The target is a DUF4892 domain-containing protein from Alphaproteobacteria.

Target sequence: MLLLVLFGAAQAMAASPPRLLSDLDIPLMPGFVEEGDSRVVFDTPQGRIIEVRAMGQQNRQKTLDYYRLLLPSLGWRRIADKSADCGAFCLMARREAEILKLTVTEIKQPRHKTLIYFSVNPE

Starting nanobody, numbered sequentially along the chain: QVQLQESGGGLVQPGGSLRLSCAASGFTFNVLAMSWVRQAPGEGREWVSAILVRSGRIYYADSVKGRFTIARDNVKNTLYLLMDSLKSDDTAVYYCARLDIPPDGGGFTIIWGQGTQVTVSS

Every structure and binding outcome here is a computed prediction, not a measurement.

Problem 1. The starting nanobody, the first reference, has no reliably modeled position on the target. What follows from changing its arginine 57 to asparagine in CDR2 and glycine 106 to methionine in CDR3?

Solution. The pair is predicted to be deleterious and is dropped. The variant cannot be placed reliably either, so no contacts explain the result.

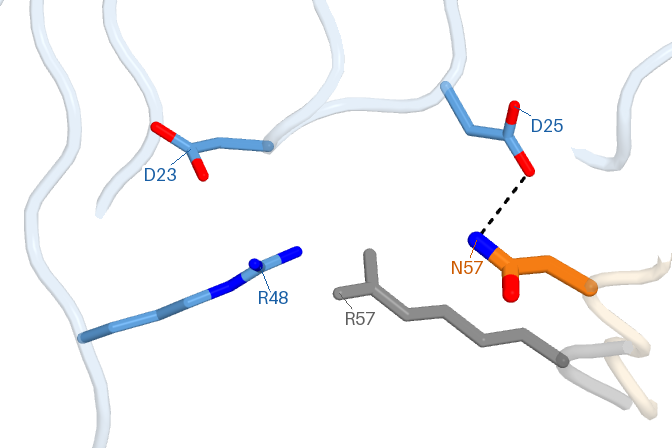
Arginine 57 to asparagine, with the old side chain gray, the new one orange, and target Asp23, Asp25 and Arg48 blue. Here and below, any dashes link polar atoms that lie close in one sampled model; some don't hold up in repeat predictions, and the text doesn't count them.

Problem 2. With no contacts yet to go on, how does serine 55 to threonine in CDR2 fare?

Solution. Predicted affinity decreases, and the reference stands. Threonine keeps the hydroxyl and adds a methyl group, but without a credible complex the cause is unclear.

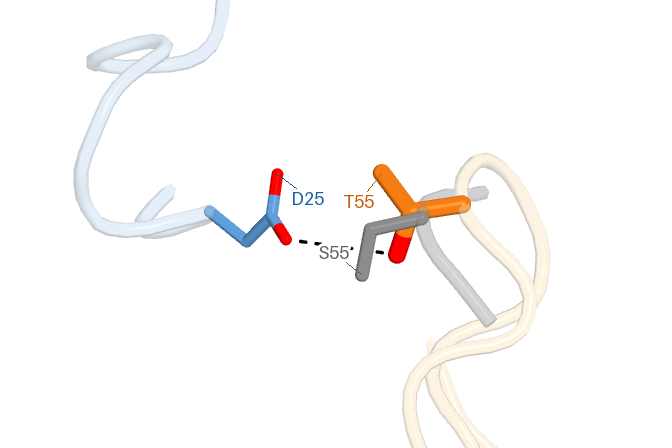
Serine 55 to threonine, beside target Asp25.

Problem 3. CDR2 position 52 also lacks assignable contacts. What does leucine 52 to methionine do?

Solution. This mutation is predicted to boost binding, and the variant becomes the reference. A credible complex emerges, with Met52 resting against target Asp25 and Leu74. The flexible, unbranched side chain may fit there more easily than leucine.

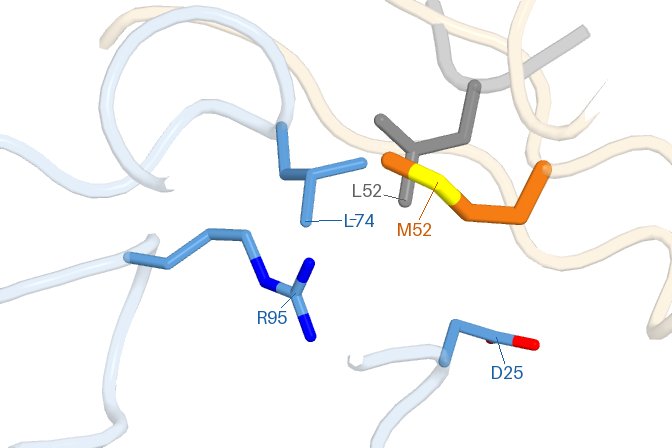
Leucine 52 to methionine, with target Asp25, Leu74 and Arg95.

Problem 4. In CDR1, Phe27 makes no lasting target contact, while CDR2's Tyr59 hydrogen-bonds to target Arg95 and lies against it and Glu96. What comes of phenylalanine 27 to leucine with tyrosine 59 to asparagine?

Solution. The variant is computed to be strongly unfavorable and is discarded. It no longer docks convincingly. Asparagine may be too short to replace the tyrosine, though losing Phe27 could also disturb CDR1.

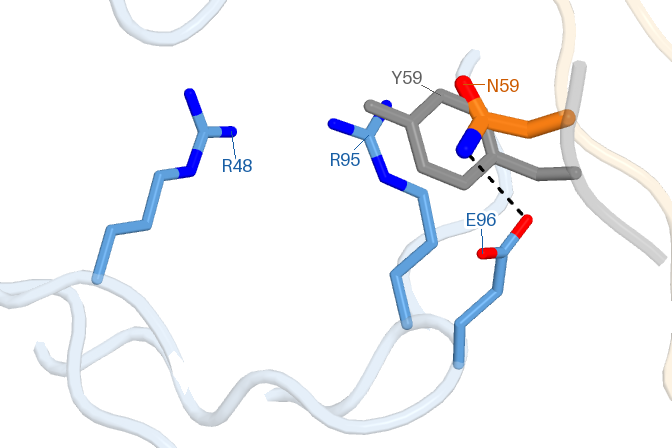
Tyrosine 59 to asparagine, with target Arg48, Arg95 and Glu96.

Problem 5. Binder Arg57 forms a salt bridge with target Asp25, touches Asp23 and hydrogen-bonds to its backbone, and sits near the target's like-charged Arg48. CDR1's Phe29 has no consistent partner. How do phenylalanine 29 to asparagine and arginine 57 to tyrosine fare?

Solution. They are predicted to destabilize the complex greatly, so neither is kept. No dependable arrangement remains. Tyrosine may be a poor partner for target Asp25, but its effect cannot be separated from the CDR1 mutation.

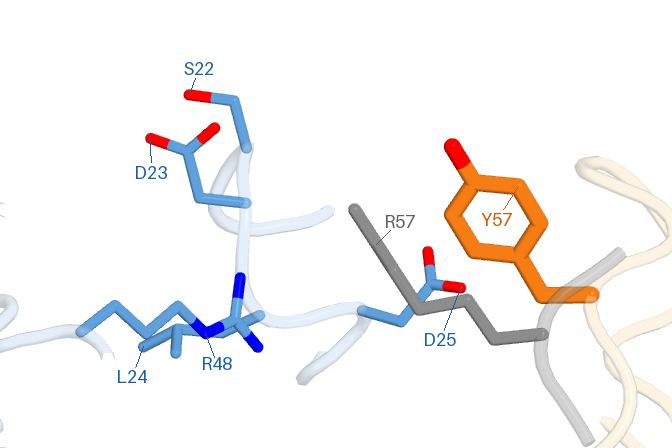
Arginine 57 to tyrosine, near target Asp23, Asp25 and Arg48.

Problem 6. CDR3's Leu99 leans on target Leu70 and Leu74, while binder Phe29 still lacks a partner. What is the effect of phenylalanine 29 to serine plus leucine 99 to isoleucine?

Solution. Predicted affinity increases, and both mutations enter the reference. Ser29 makes no lasting contact, and Ile99 only grazes target Leu70 and Ser73. However, framework Trp47 now meets target Leu74 and hydrogen-bonds to the Ser73 backbone. Binder Arg57 is no longer near target Arg48, and binder Arg54 trades target Leu20 for Pro17. The benefit may come from this reseating, with neither mutation isolated as its cause.

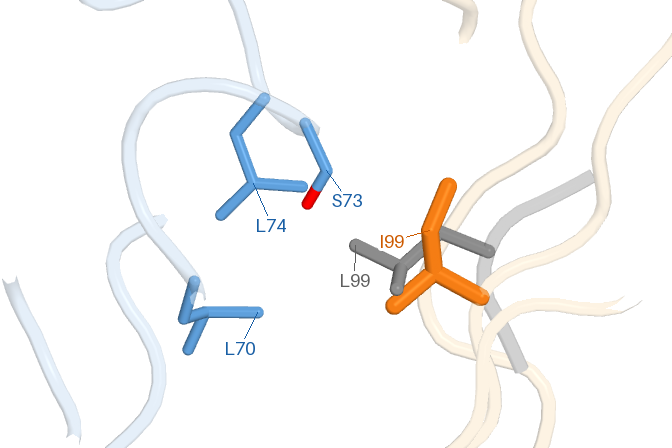
Leucine 99 to isoleucine, with target Leu70, Ser73 and Leu74.

Problem 7. Binder Tyr59 now hydrogen-bonds to target Asp25 and Arg95, and CDR3's Phe108 covers the target's helical Tyr66, Leu69 and Leu70. What happens with tyrosine 59 to phenylalanine and phenylalanine 108 to methionine?

Solution. Predicted affinity decreases sharply, leaving the reference unchanged. The nanobody's placement becomes uncertain. One mutation removes a hydrogen-bonding hydroxyl and the other takes an aromatic ring off a hydrophobic patch; either could be responsible.

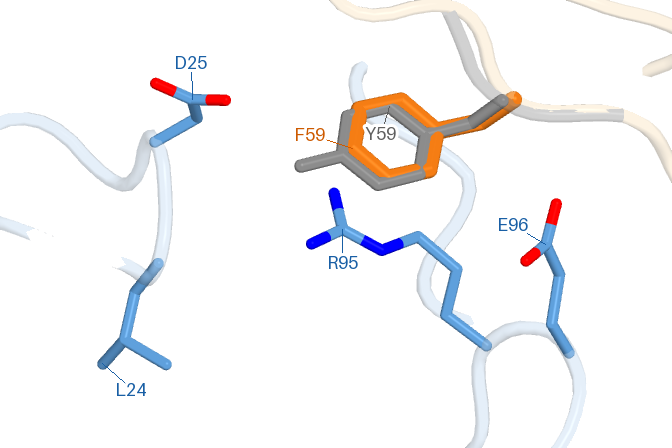
Tyrosine 59 to phenylalanine, with target Asp25, Arg95 and Glu96.

Problem 8. In CDR3, Pro103 rests on target Ala15, and Ile110 brushes target Ser73. How does proline 103 to glutamate with isoleucine 110 to tyrosine compare?

Solution. The combination is predicted to diminish binding and is set aside. Tyr110 makes fuller contact with target Ser73, but Glu103 only skims target Ser16 and Pro18. Packing also lapses between binder Arg57 and target Asp23, and between binder Tyr59 and target Asp25. These losses may outweigh the gains.

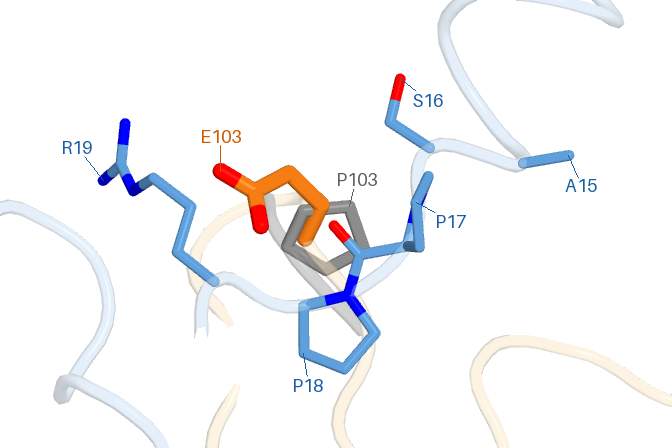
Proline 103 to glutamate, alongside target Ala15, Ser16 and Pro18.

Problem 9. CDR3's Ile101 nestles against target Pro18 and Pro27. What results from isoleucine 101 to glutamate?

Solution. This single mutation is predicted to be severely deleterious, so Ile101 stays. The model finds no trustworthy complex, probably because nonpolar proline rings offer a carboxylate nothing in return for the water it must shed.

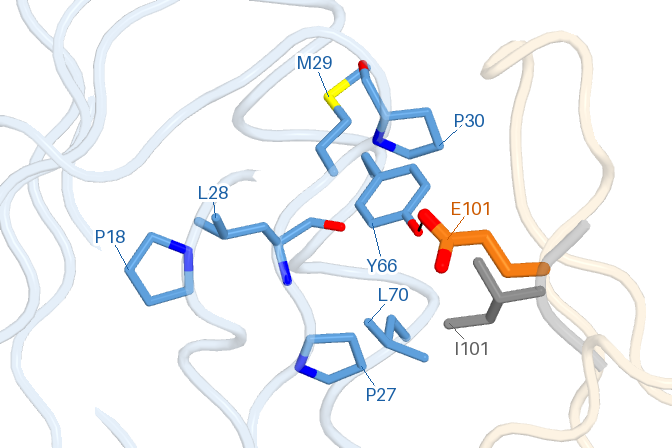
Isoleucine 101 to glutamate, among target Pro18, Pro27 and Pro30.

Problem 10. CDR1's Ser35 lightly contacts target Ser73, and binder Phe108 sits on target Tyr66, Leu69 and Leu70. What do serine 35 to tyrosine and phenylalanine 108 to isoleucine do?

Solution. Together they are computed to be highly unfavorable and are not retained. The binding geometry is no longer well defined. Tyrosine may crowd a small space, or isoleucine may cover the helical patch less well than a ring.

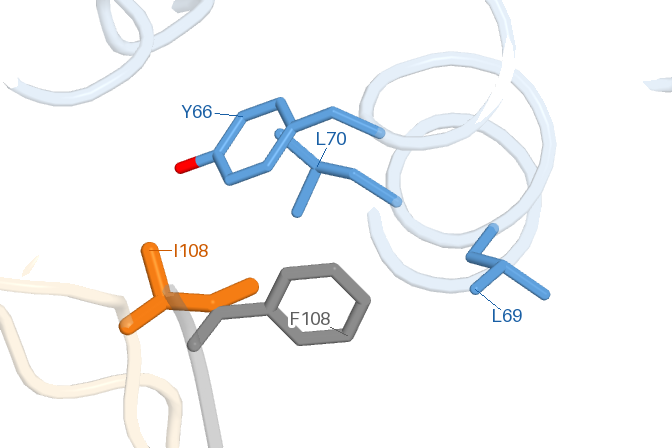
Phenylalanine 108 to isoleucine, with target Tyr66, Leu69 and Leu70.

Problem 11. In CDR1, Leu32 lies against target Pro27 and Leu74, and neighboring Ala33 just reaches the latter. What follows from leucine 32 to tyrosine and alanine 33 to serine?

Solution. The pair is predicted to destabilize the complex, and the reference holds. Both positions keep their contacts, and Tyr32 adds hydrogen bonds to the target backbone at Asp25 and Ile26. Yet binder Trp47 loses its bond to target Ser73, and binder Pro103 leaves target Ala15. The new bonds may come at the price of a poorer fit elsewhere.

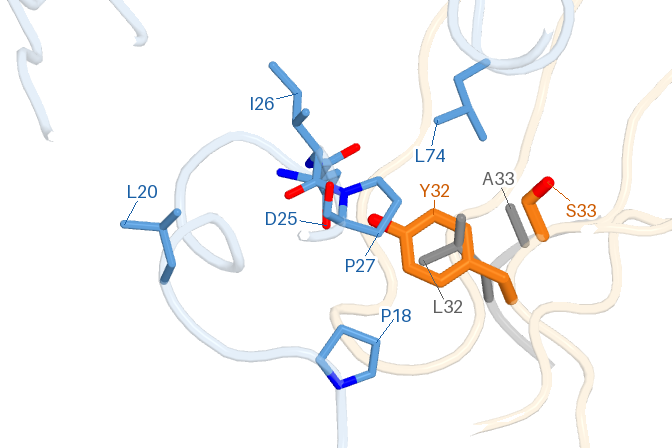
Leucine 32 to tyrosine and alanine 33 to serine, with target Asp25, Ile26, Pro27 and Leu74.

Problem 12. CDR1's Val31 grazes target Pro18, and binder Ser55 hydrogen-bonds to target Asp25. How do valine 31 to threonine and serine 55 to aspartate fare?

Solution. Predicted affinity decreases, so both are dropped. Thr31 keeps the glancing contact, but Asp55 replaces the hydrogen bond with a negative charge beside target Asp25. Repulsion is the likeliest explanation, although this mutation is not tested alone.

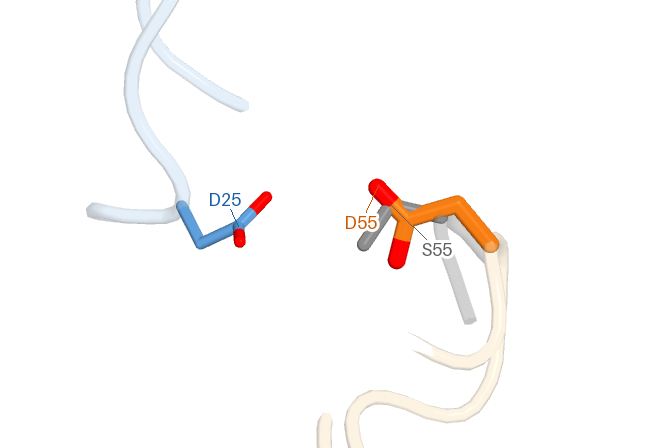
Serine 55 to aspartate, beside target Asp25.

Problem 13. Binder Pro103 contacts target Ala15. What is the effect of proline 103 to isoleucine?

Solution. The mutation is predicted to be about neutral, and the reference keeps proline. Ile103 also rests on target Ala15, suggesting that this contact does not require the proline ring.

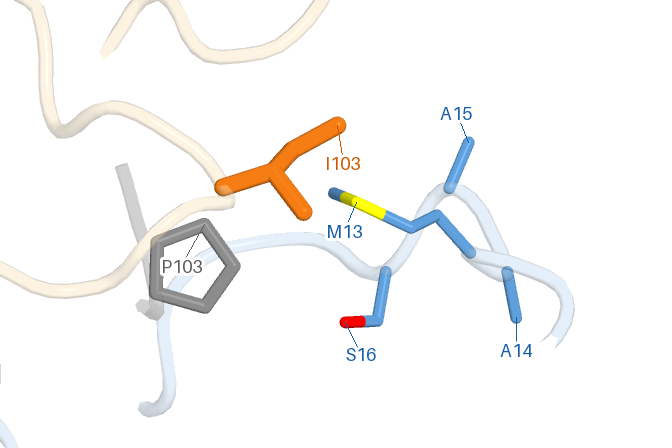
Proline 103 to isoleucine, near target Ala14, Ala15 and Ser16.

Problem 14. Target Asp25 takes a hydrogen bond from binder Ser55 and a salt bridge from binder Arg57, which also touches target Asp23. What comes of serine 55 to threonine with arginine 57 to histidine?

Solution. The variant is predicted to be beneficial and becomes the reference. The salt bridge is gone, but Thr55 and His57 both hydrogen-bond to target Asp25, with the histidine also lying against it. Binder Leu32 and Ile101 gain contact with target Pro18 and Pro30, respectively, while binder Met52 leaves target Leu74. Since threonine alone is computed to be unfavorable in the starting nanobody, the gain may depend on histidine or on the mutations already adopted.

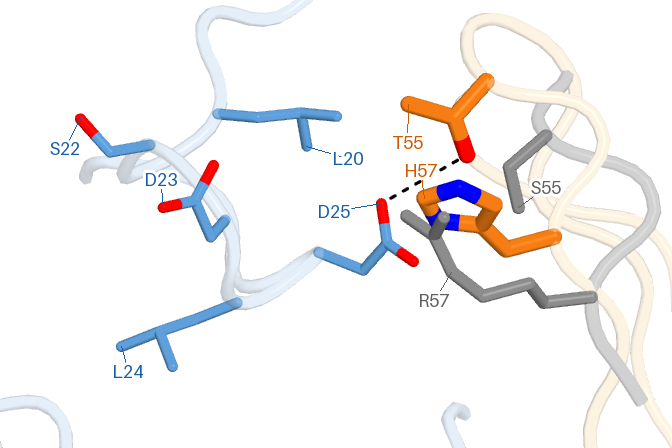
Arginine 57 to histidine and serine 55 to threonine, with target Ser22, Asp23 and Asp25.

Problem 15. Binder Met52 rests against target Asp25, and binder Ile110 brushes target Ser73. What happens with methionine 52 to serine and isoleucine 110 to serine?

Solution. These mutations are predicted to diminish binding greatly and are discarded. The variant has no reliable position on the target. Shrinking two hydrophobic side chains to small polar ones probably removes support at the interface or within the loops.

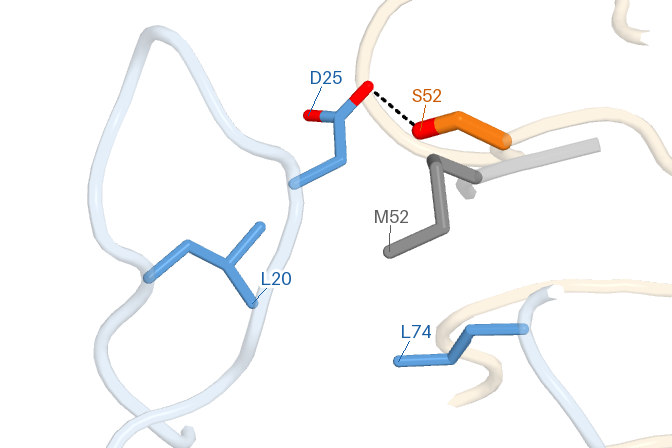
Methionine 52 to serine, with target Leu20, Asp25 and Leu74.

The best design overall is the variant from Problem 14, predicted to bind far better than the start, with a moderately confident interface. It carries phenylalanine 29 to serine, leucine 52 to methionine, serine 55 to threonine, arginine 57 to histidine and leucine 99 to isoleucine.

Final sequence: QVQLQESGGGLVQPGGSLRLSCAASGFTSNVLAMSWVRQAPGEGREWVSAIMVRTGHIYYADSVKGRFTIARDNVKNTLYLLMDSLKSDDTAVYYCARIDIPPDGGGFTIIWGQGTQVTVSS

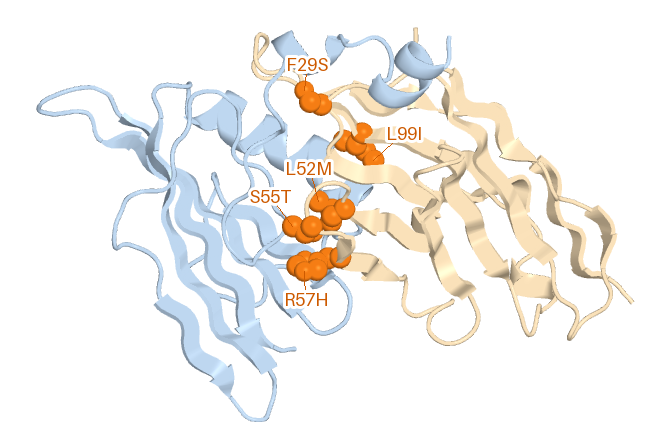
The final complex, with the target pale blue, the binder pale orange, and side chains that differ from the start as orange spheres.

The predictions favor a binder that surrounds target Asp25 with hydrogen-bond donors, here Thr55, His57 and Tyr59, with flexible Met52 packed alongside. Tyr59 also reaches target Arg95 and Glu96, while framework Asp62 and Lys65 form salt bridges with target Arg94 and Glu96, respectively. Binder Ser29 and Trp47 hydrogen-bond to the target backbone at Ala15 and Ser73, and binder Ile99 rests against the latter.

On the nonpolar surfaces, the predictions favor aliphatic Leu32 and Ile101 against the target's loop prolines, and aromatic Phe108 over target Tyr66, Leu69 and Leu70. They argue most directly against a negative charge at binder position 101. On the weaker evidence of paired mutations, they also discourage an acid at 55, losing the hydroxyl at 59 or the ring at 108, shrinking 52, and placing a bulky tyrosine at 32, 35 or 57.